The target was a DUF1566 domain-containing protein from Pseudomonas.

Target sequence: MRPNADVGDRTGSPAGAVPPAIGAYWPGQGGIYGGIREYPEGICYLVFAAEDVGRHAWSKTGLDLVTSRTDGRANTIALISHGSQSPVAEAAANYMADGHQDFYLPSIGELHHAWLYIPDSFGQELYWSSSQRSADCAYFMDFAVGWLSYYGKYIERLARPVRRILQ

Starting minibinder sequence: DLAEEIRDAQEEIESGEGFEDPEDAFQAVMLAQKKVFKKAGMKPTQETKDKLKQAEKAVFASDELTPELAKILIKALEALIKDLEQ

A model of the two together, with the target as the first chain:
């Protein structure tokens, strides 16, 4: 293969831009490929962290925000703008893998997506989403039994960061 | 009988009574999901995954339990019944 590469058009994405099978680690992209999902910017590939980032409260200060049930990136930005008022959002936002620093705490819709398509990549545990239900409760997903519900924000639960890649 | 519980939820959603917003109706679907897949470590079929994803997307985009949304939720519950009865 000559270096000039005039044979064939290679201006497209590198080989690493093609996602692996759903549930497989995506080398270079920081986690486990979770499939595609539609967002306001377009169709994105979901990449879930390969590990949990500990157990944290959603909030211990009575934090009350308008959040999205579908866009955890927007939620996480809003949550961390209150300093250390949302330990679970801070833990997800601080996560880094494969040089990527754009992880966030998934919305409840993104967590439900994870249960549908990559449940074996999660512990059989309760995971916080970035989505608020009310002043006192936030949404969580129970990966043992596919239970999407809400509970008091002061309870510590696991976080699994996610990032998304515009297709 | 879990299948009958799910059919009862379908009837409540179809009638529109007892549910004031889409998320309340969706919680009935999520309770059914929990109950179906708690048994025997079952996993959803691809059809059920697609129907549940469609239901989630439709609910979280809606402010009202319209007849169109109700049909989507009822179809997700039907897929859960099919998975349960396999």
């Amino acid at each position: 293969m000559r270096p000039n590469a005039d044979v064939g058009d290679r201006t497209g994405s590198p080989a690493g831009a093609v996602p692996p099978a759903i549930g497989a680690y995506w080398p270079g992209q920081g986690g486990i490929y979770g499939g595609i999902r539609e967002y306001p910017e377009g169709i994105c590939y979901l990449v879930f962290a390969a590990e949990d980032v500990g157990r944290h409260a959603w909030s211990k200060t009575g934090l009350d925000l308008v959040t999205s049930r579908t866009d955890g990136r927007a939620n996480t930005i809003a949550l961390i703008s209150h300093g250390s008022q949302s330990p679970v959002a801070e833990a997800a936002a601080n996560y880094m893998a494969d040089g990527h620093q754009d992880f966030y705490l998934p919305s409840i819709g993104e967590l439900h997506h994870a249960w549908l398509y990559i449940p074996d990549s999660f512990g059989q545990e309760l995971y916080w989403s970035s989505s608020q239900r009310s002043a006192d409760c936030a949404y969580f997903m129970d990966f043992a039994v596919g239970w999407l519900s809400y509970y008091g924000k002061y309870i510590e639960r696991l976080a699994r960061p996610v990032r998304r890649i515009l297709q | 009988d879990l299948a009958e519980e799910i059919r009862d939820a379908q009837e409540e959603i179809e009638s529109g009574e007892g549910f004031e917003d889409p998320e309340d109706a969706f919680q009935a679907v999520m309770l059914a999901q929990k109950k179906v897949f708690k048994k025997a470590g079952m996993k959803p079929t691809q059809e059920t995954k697609d129907k549940l994803k469609q239901a989630e997307k439709a609910v979280f985009a809606s402010d009202e339990l319209t007849p169109e949304l109700a049909k989507i939720l009822i179809k997700a519950l039907e897929a859960l019944i099919k998975d349960l009865e396999q």

All structures and outcomes here were predicted by a model, and none was measured.

## Mutant 1: Q to Y at position 33

The first swap put tyrosine in place of Q33 in the binder's second helix. The glutamine had rested against target W115 and hydrogen-bonded to target H112 and the backbone of G146. The mutant was predicted to bind far worse than its parent, the starting design. It could not be placed reliably on the target, so its contacts were unknown. Tyrosine probably could not reproduce the hydrogen bonds of the smaller amide.

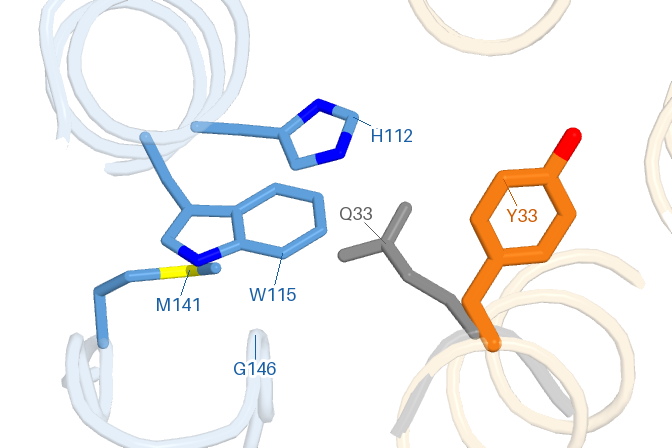
Q to Y at position 33, overlaid on the parent's pose, with the old side chain gray, the new one orange and target H112, W115, M141 and G146 blue. Each close-up shows one of several predicted models, with close polar atoms joined by dashes; the text counts only contacts that most of the models share.

## Mutant 2: F to I at position 60

Binder F60, in the third helix, lay against target R69, T70, I108 and G109. Changing it to isoleucine was expected to hurt badly. Again no dependable binding arrangement emerged. One possible reason was that isoleucine, which branches close to the backbone, had the wrong shape for this site.

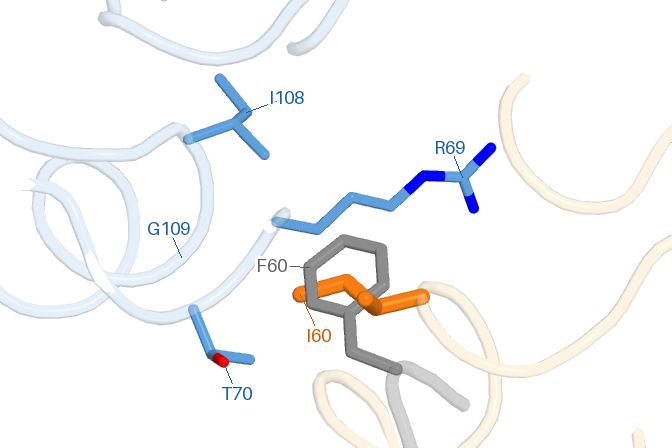
F to I at position 60, with target R69, T70, I108 and G109.

## Mutant 3: K to E at position 38

This swap reversed the charge of binder K38, a second-helix residue that touched target V145. Predicted binding was worse. The glutamate found no lasting partner, and a salt bridge between binder K43 and target D120 also disappeared. Lysine's long hydrocarbon stem likely suited the nonpolar valine better than a shorter acid did.

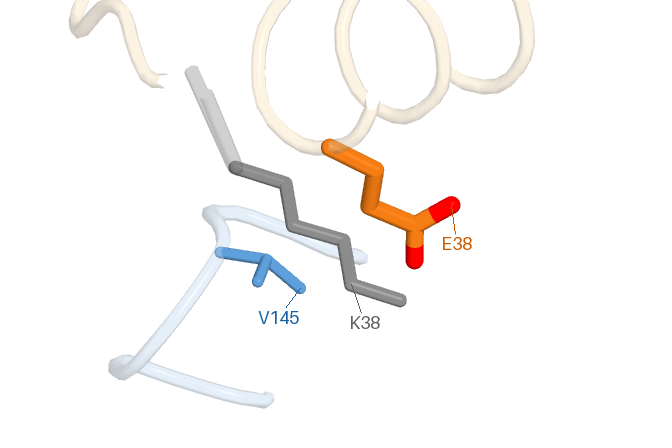
K to E at position 38, beside target V145.

## Mutant 4: F to Q at position 60

Glutamine replaced the binder ring that covered target R69, T70, I108 and G109. The mutant was predicted to bind about as well as the parent, which was kept. Q60 touched only R69 and T70, and binder E56 lost its hydrogen bond and packing with target H112. An aromatic ring thus seemed dispensable, perhaps because an amide was compatible with the polar side of this patch.

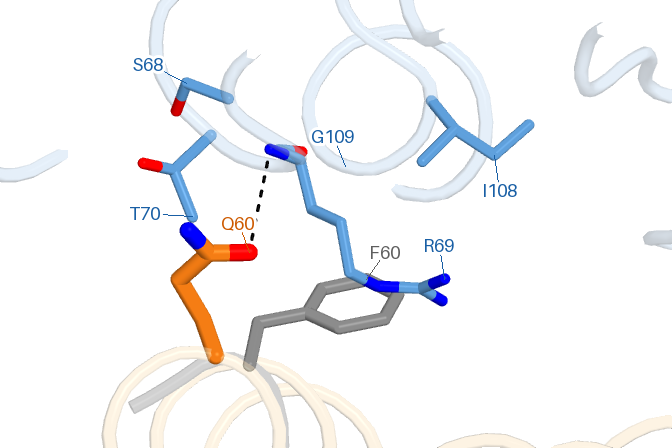
F to Q at position 60, with target S68, R69, T70, I108 and G109.

## Mutant 5: K to N at position 53

Binder K53, in the third helix, hydrogen-bonded to the backbone of target I36 and leaned on Y117. Shortening it to asparagine was expected to help, and this mutant became the parent. N53 sat against target L116 and Y117, while binder D50 gained a hydrogen bond to Y117. The bond to I36 was lost, as was the one from binder E56 to target H112. A compact, neutral residue may have let the helix settle more closely around Y117.

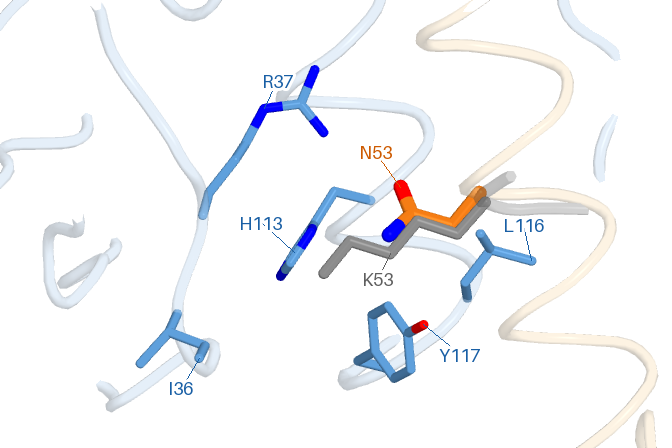
K to N at position 53, among target I36, R37, H113, L116 and Y117.

## Mutant 6: E to N at position 23

In the binder's second helix, E23 lay along target R69, formed salt bridges with R69 and R133, and hydrogen-bonded to Y139. With asparagine there, the design was predicted to bind worse than the new parent. N23 made only a hydrogen bond to R69. Binder K49 gained one to the backbone of target L116, but that apparently did not make up for removing a negative charge beside the arginines.

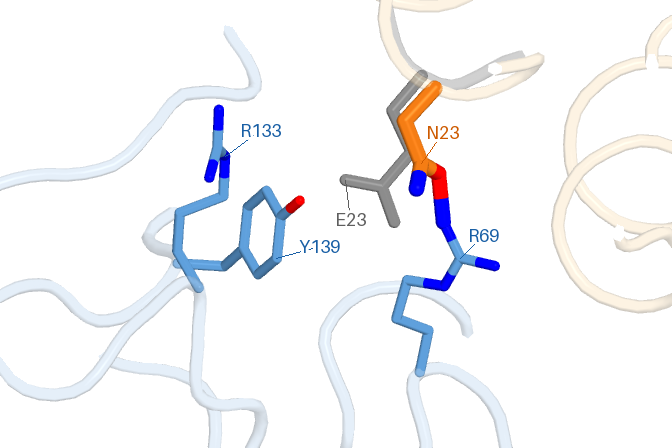
E to N at position 23, with target R69, R133 and Y139.

## Mutant 7: E to L at position 56

Leucine was substituted for binder E56, a third-helix residue that formed a salt bridge with target R37 and touched G109. A large drop in binding was predicted. L56 contacted target H112 instead. The likely cost was the lost charge pair, since a hydrocarbon side chain could offer the arginine no equivalent.

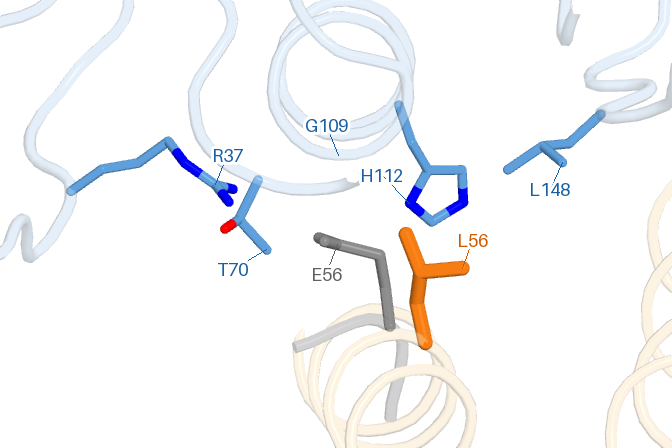
E to L at position 56, with target R37, T70, G109, H112 and L148.

## Mutant 8: K to D at position 34

Binder K34 reached from the second helix across target V145 and W147. Exchanging it for aspartate was expected to hurt severely. D34 kept V145 but lost W147, and binder Q33 lost its hydrogen bond to the target G146 backbone. New packing by binder E23, F26 and M30, on target Y139, H112 and W147 respectively, did not compensate. As at position 38, lysine probably supplied a long nonpolar surface that a short acid lacked.

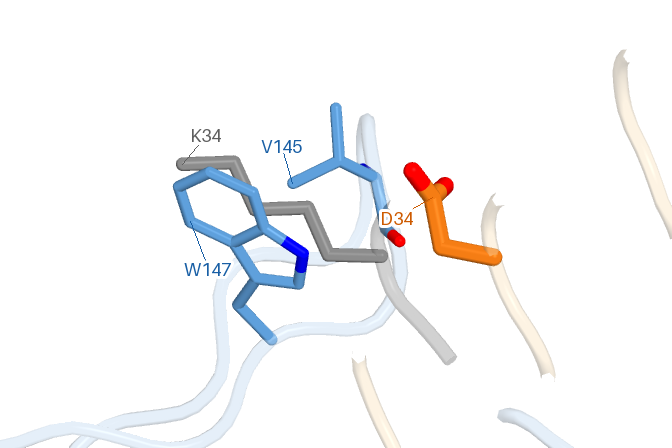
K to D at position 34, next to target V145 and W147.

## Mutant 9: Q to L at position 33

Here leucine replaced binder Q33, which touched target W115 and hydrogen-bonded to H112 and the G146 backbone. The mutant was predicted to bind much worse. L33 still met W115 but made neither bond. Elsewhere, binder F26 met target H112, and binder K49 and N53 gained hydrogen bonds to the target L116 backbone and H113, respectively. Because leucine is close to glutamine in size, the result suggested that the amide itself mattered, in agreement with the tyrosine mutant.

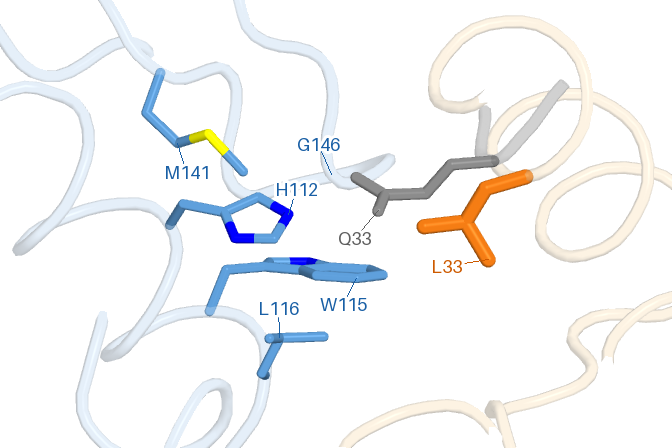
Q to L at position 33, with target H112, W115, L116, M141 and G146.

## Mutant 10: E to V at position 23

Binder E23, the partner of target R69, R133 and Y139, was changed to valine. This was expected to hurt greatly. V23 touched R69 and Y139 without polar bonds. Binder Q33 also lost its hydrogen bonds, and binder K49 left target Y117. A new salt bridge from binder D21 to R69 and contact between binder F60 and target L148 were not enough. Both swaps at position 23 pointed to a need for the charge, with valine perhaps costing more because its side chain could not even hydrogen-bond.

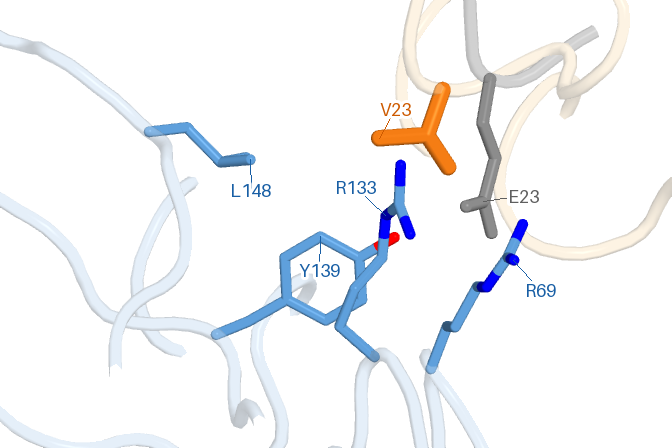
E to V at position 23, with target R69, R133, Y139 and L148.

## Mutant 11: F to M at position 60

In this parent, binder F60 contacted target R69, T70 and I108. The methionine version was predicted to bind worse. M60 retained only R69 and T70. Binder Q27 lost a hydrogen bond to the target L148 backbone, although binder E23 added packing against target R133 and Y139. Glutamine had also given up I108, without penalty in the earlier parent, so the contacts did not fully explain this result.

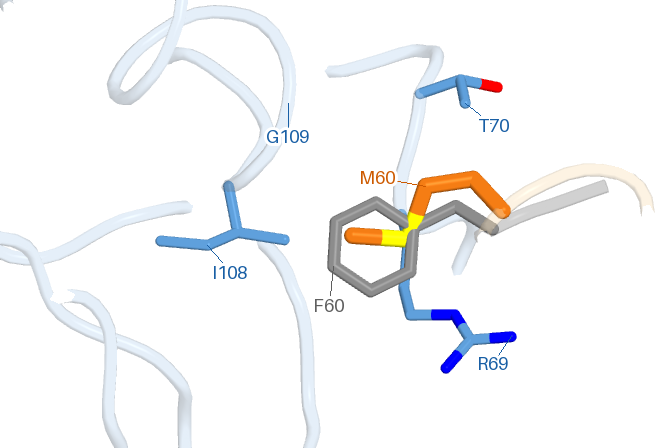
F to M at position 60, with target R69, T70, I108 and G109.

## Mutant 12: L to M at position 52

Binder L52, in the third helix, sat against target L116. Swapping it for methionine was expected to hurt. M52 kept that contact, and binder M30 gained one with target W147, leaving no obvious cause. The more flexible methionine may have been costlier to hold in place.

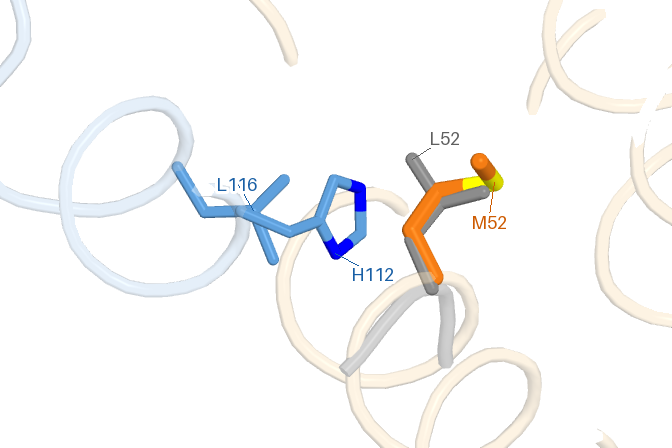
L to M at position 52, near target H112 and L116.

## Mutant 13: P to F at position 44

P44, in the loop between the binder's second and third helices, only grazed target W115. With phenylalanine there, the mutant was predicted to bind better, and it became the parent, carrying both N53 and F44. The new ring lay against W115. Binder M30, F37 and M42 gained contacts with target W147, V145 and P119, respectively, while binder Q27 lost its bond to the target L148 backbone. The larger aromatic side chain probably covered more of the tryptophan and helped nearby nonpolar residues close in.

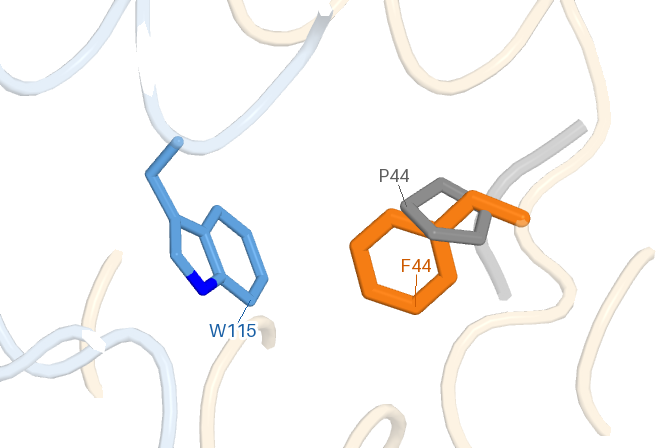
P to F at position 44, beside target W115.

## Mutant 14: D to I at position 50

Isoleucine took the place of binder D50, a third-helix residue that hydrogen-bonded to target Y117. The mutant was predicted to bind worse. I50 hardly reached the tyrosine, and binder N53 lost contact with it too, bonding to target H113 instead. Binder K49 gained packing on target L116. The aspartate's hydrogen bond had likely helped seat this stretch of helix on Y117.

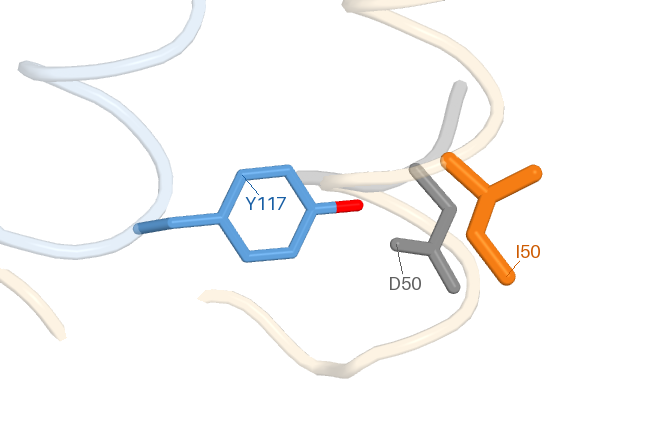
D to I at position 50, beside target Y117.

## Mutant 15: L to F at position 31

Binder L31, in the second helix, made only glancing contact with target W147. Enlarging it to phenylalanine left predicted binding essentially unchanged, and the swap was not kept. F31 did rest against W147, but extra contact on a ring already covered by binder M30 and K34 may have added little.

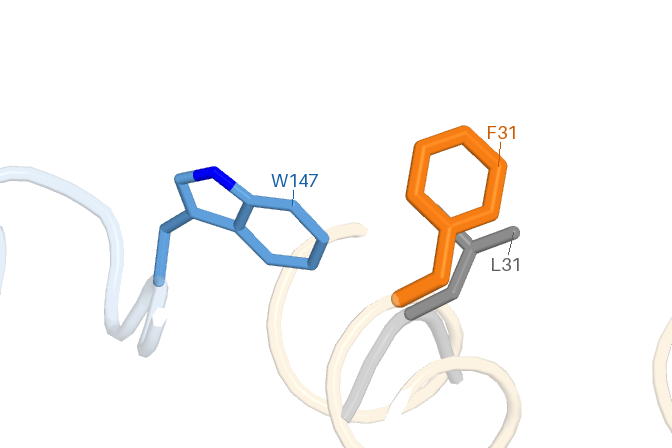
L to F at position 31, beside target W147.

## Mutant 16: Q to D at position 27

Aspartate replaced binder Q27, a second-helix residue that in this parent merely brushed target W147 and L148. The swap was expected neither to help nor to hurt, and the parent was retained. D27 had no persistent target contact, while binder L31 moved against W147. The glutamine had apparently been contributing little.

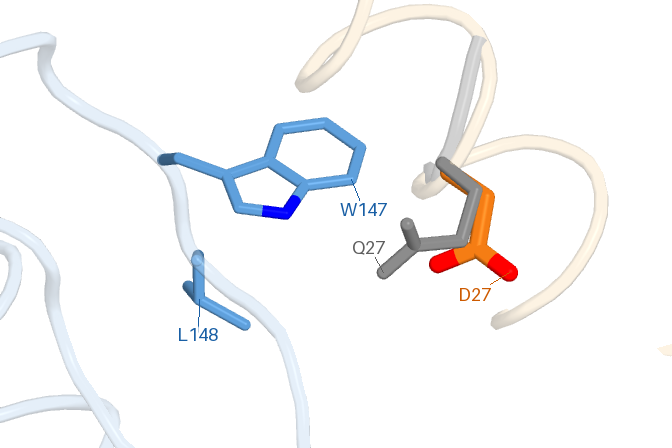
Q to D at position 27, near target W147 and L148.

## What the predictions favored

The best design was mutant 13, which combined K to N at position 53 with P to F at position 44. It was predicted to bind far better than the starting design, with a confidently modelled interface.

Final sequence: DLAEEIRDAQEEIESGEGFEDPEDAFQAVMLAQKKVFKKAGMKFTQETKDKLNQAEKAVFASDELTPELAKILIKALEALIKDLEQ

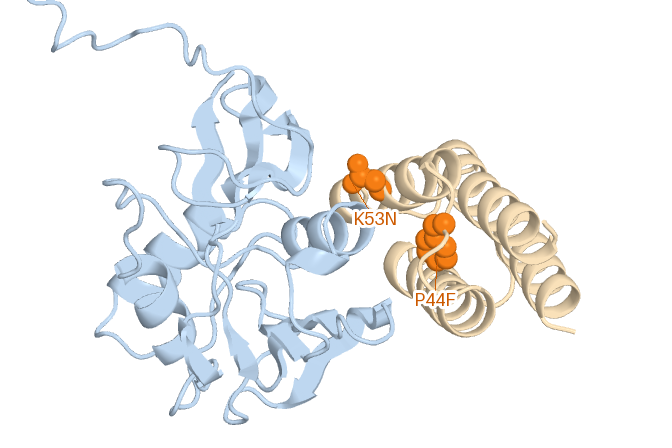
The final complex, with the target pale blue, the binder pale orange and the side chains changed from the start as orange spheres.

The predictions favored acids opposite the target's arginines: binder E23 for R69 and R133, and binder E56 for R37. They also favored glutamine at position 33, bridging target H112 and the G146 backbone, and short polar residues, binder D50 and N53, at target Y117.

The nonpolar surfaces were best served by an aromatic ring at position 44 against target W115, leucine at 52 against target L116, and the long lysine at 34 across target V145 and W147. Binder M30, F37 and M42 added packing but were never varied. Position 60 accepted phenylalanine or glutamine, and positions 27 and 31 tolerated the swaps tried.

The predictions argued against removing the charge at 23 or 56, replacing the amide at 33, putting acids at 34 or 38, using isoleucine at 50 or 60, and using methionine at 52 or 60. Added hydrophobic bulk was expected to help where it filled out a marginal contact with target W115, and to hurt wherever it replaced a side chain making a salt bridge or hydrogen bond.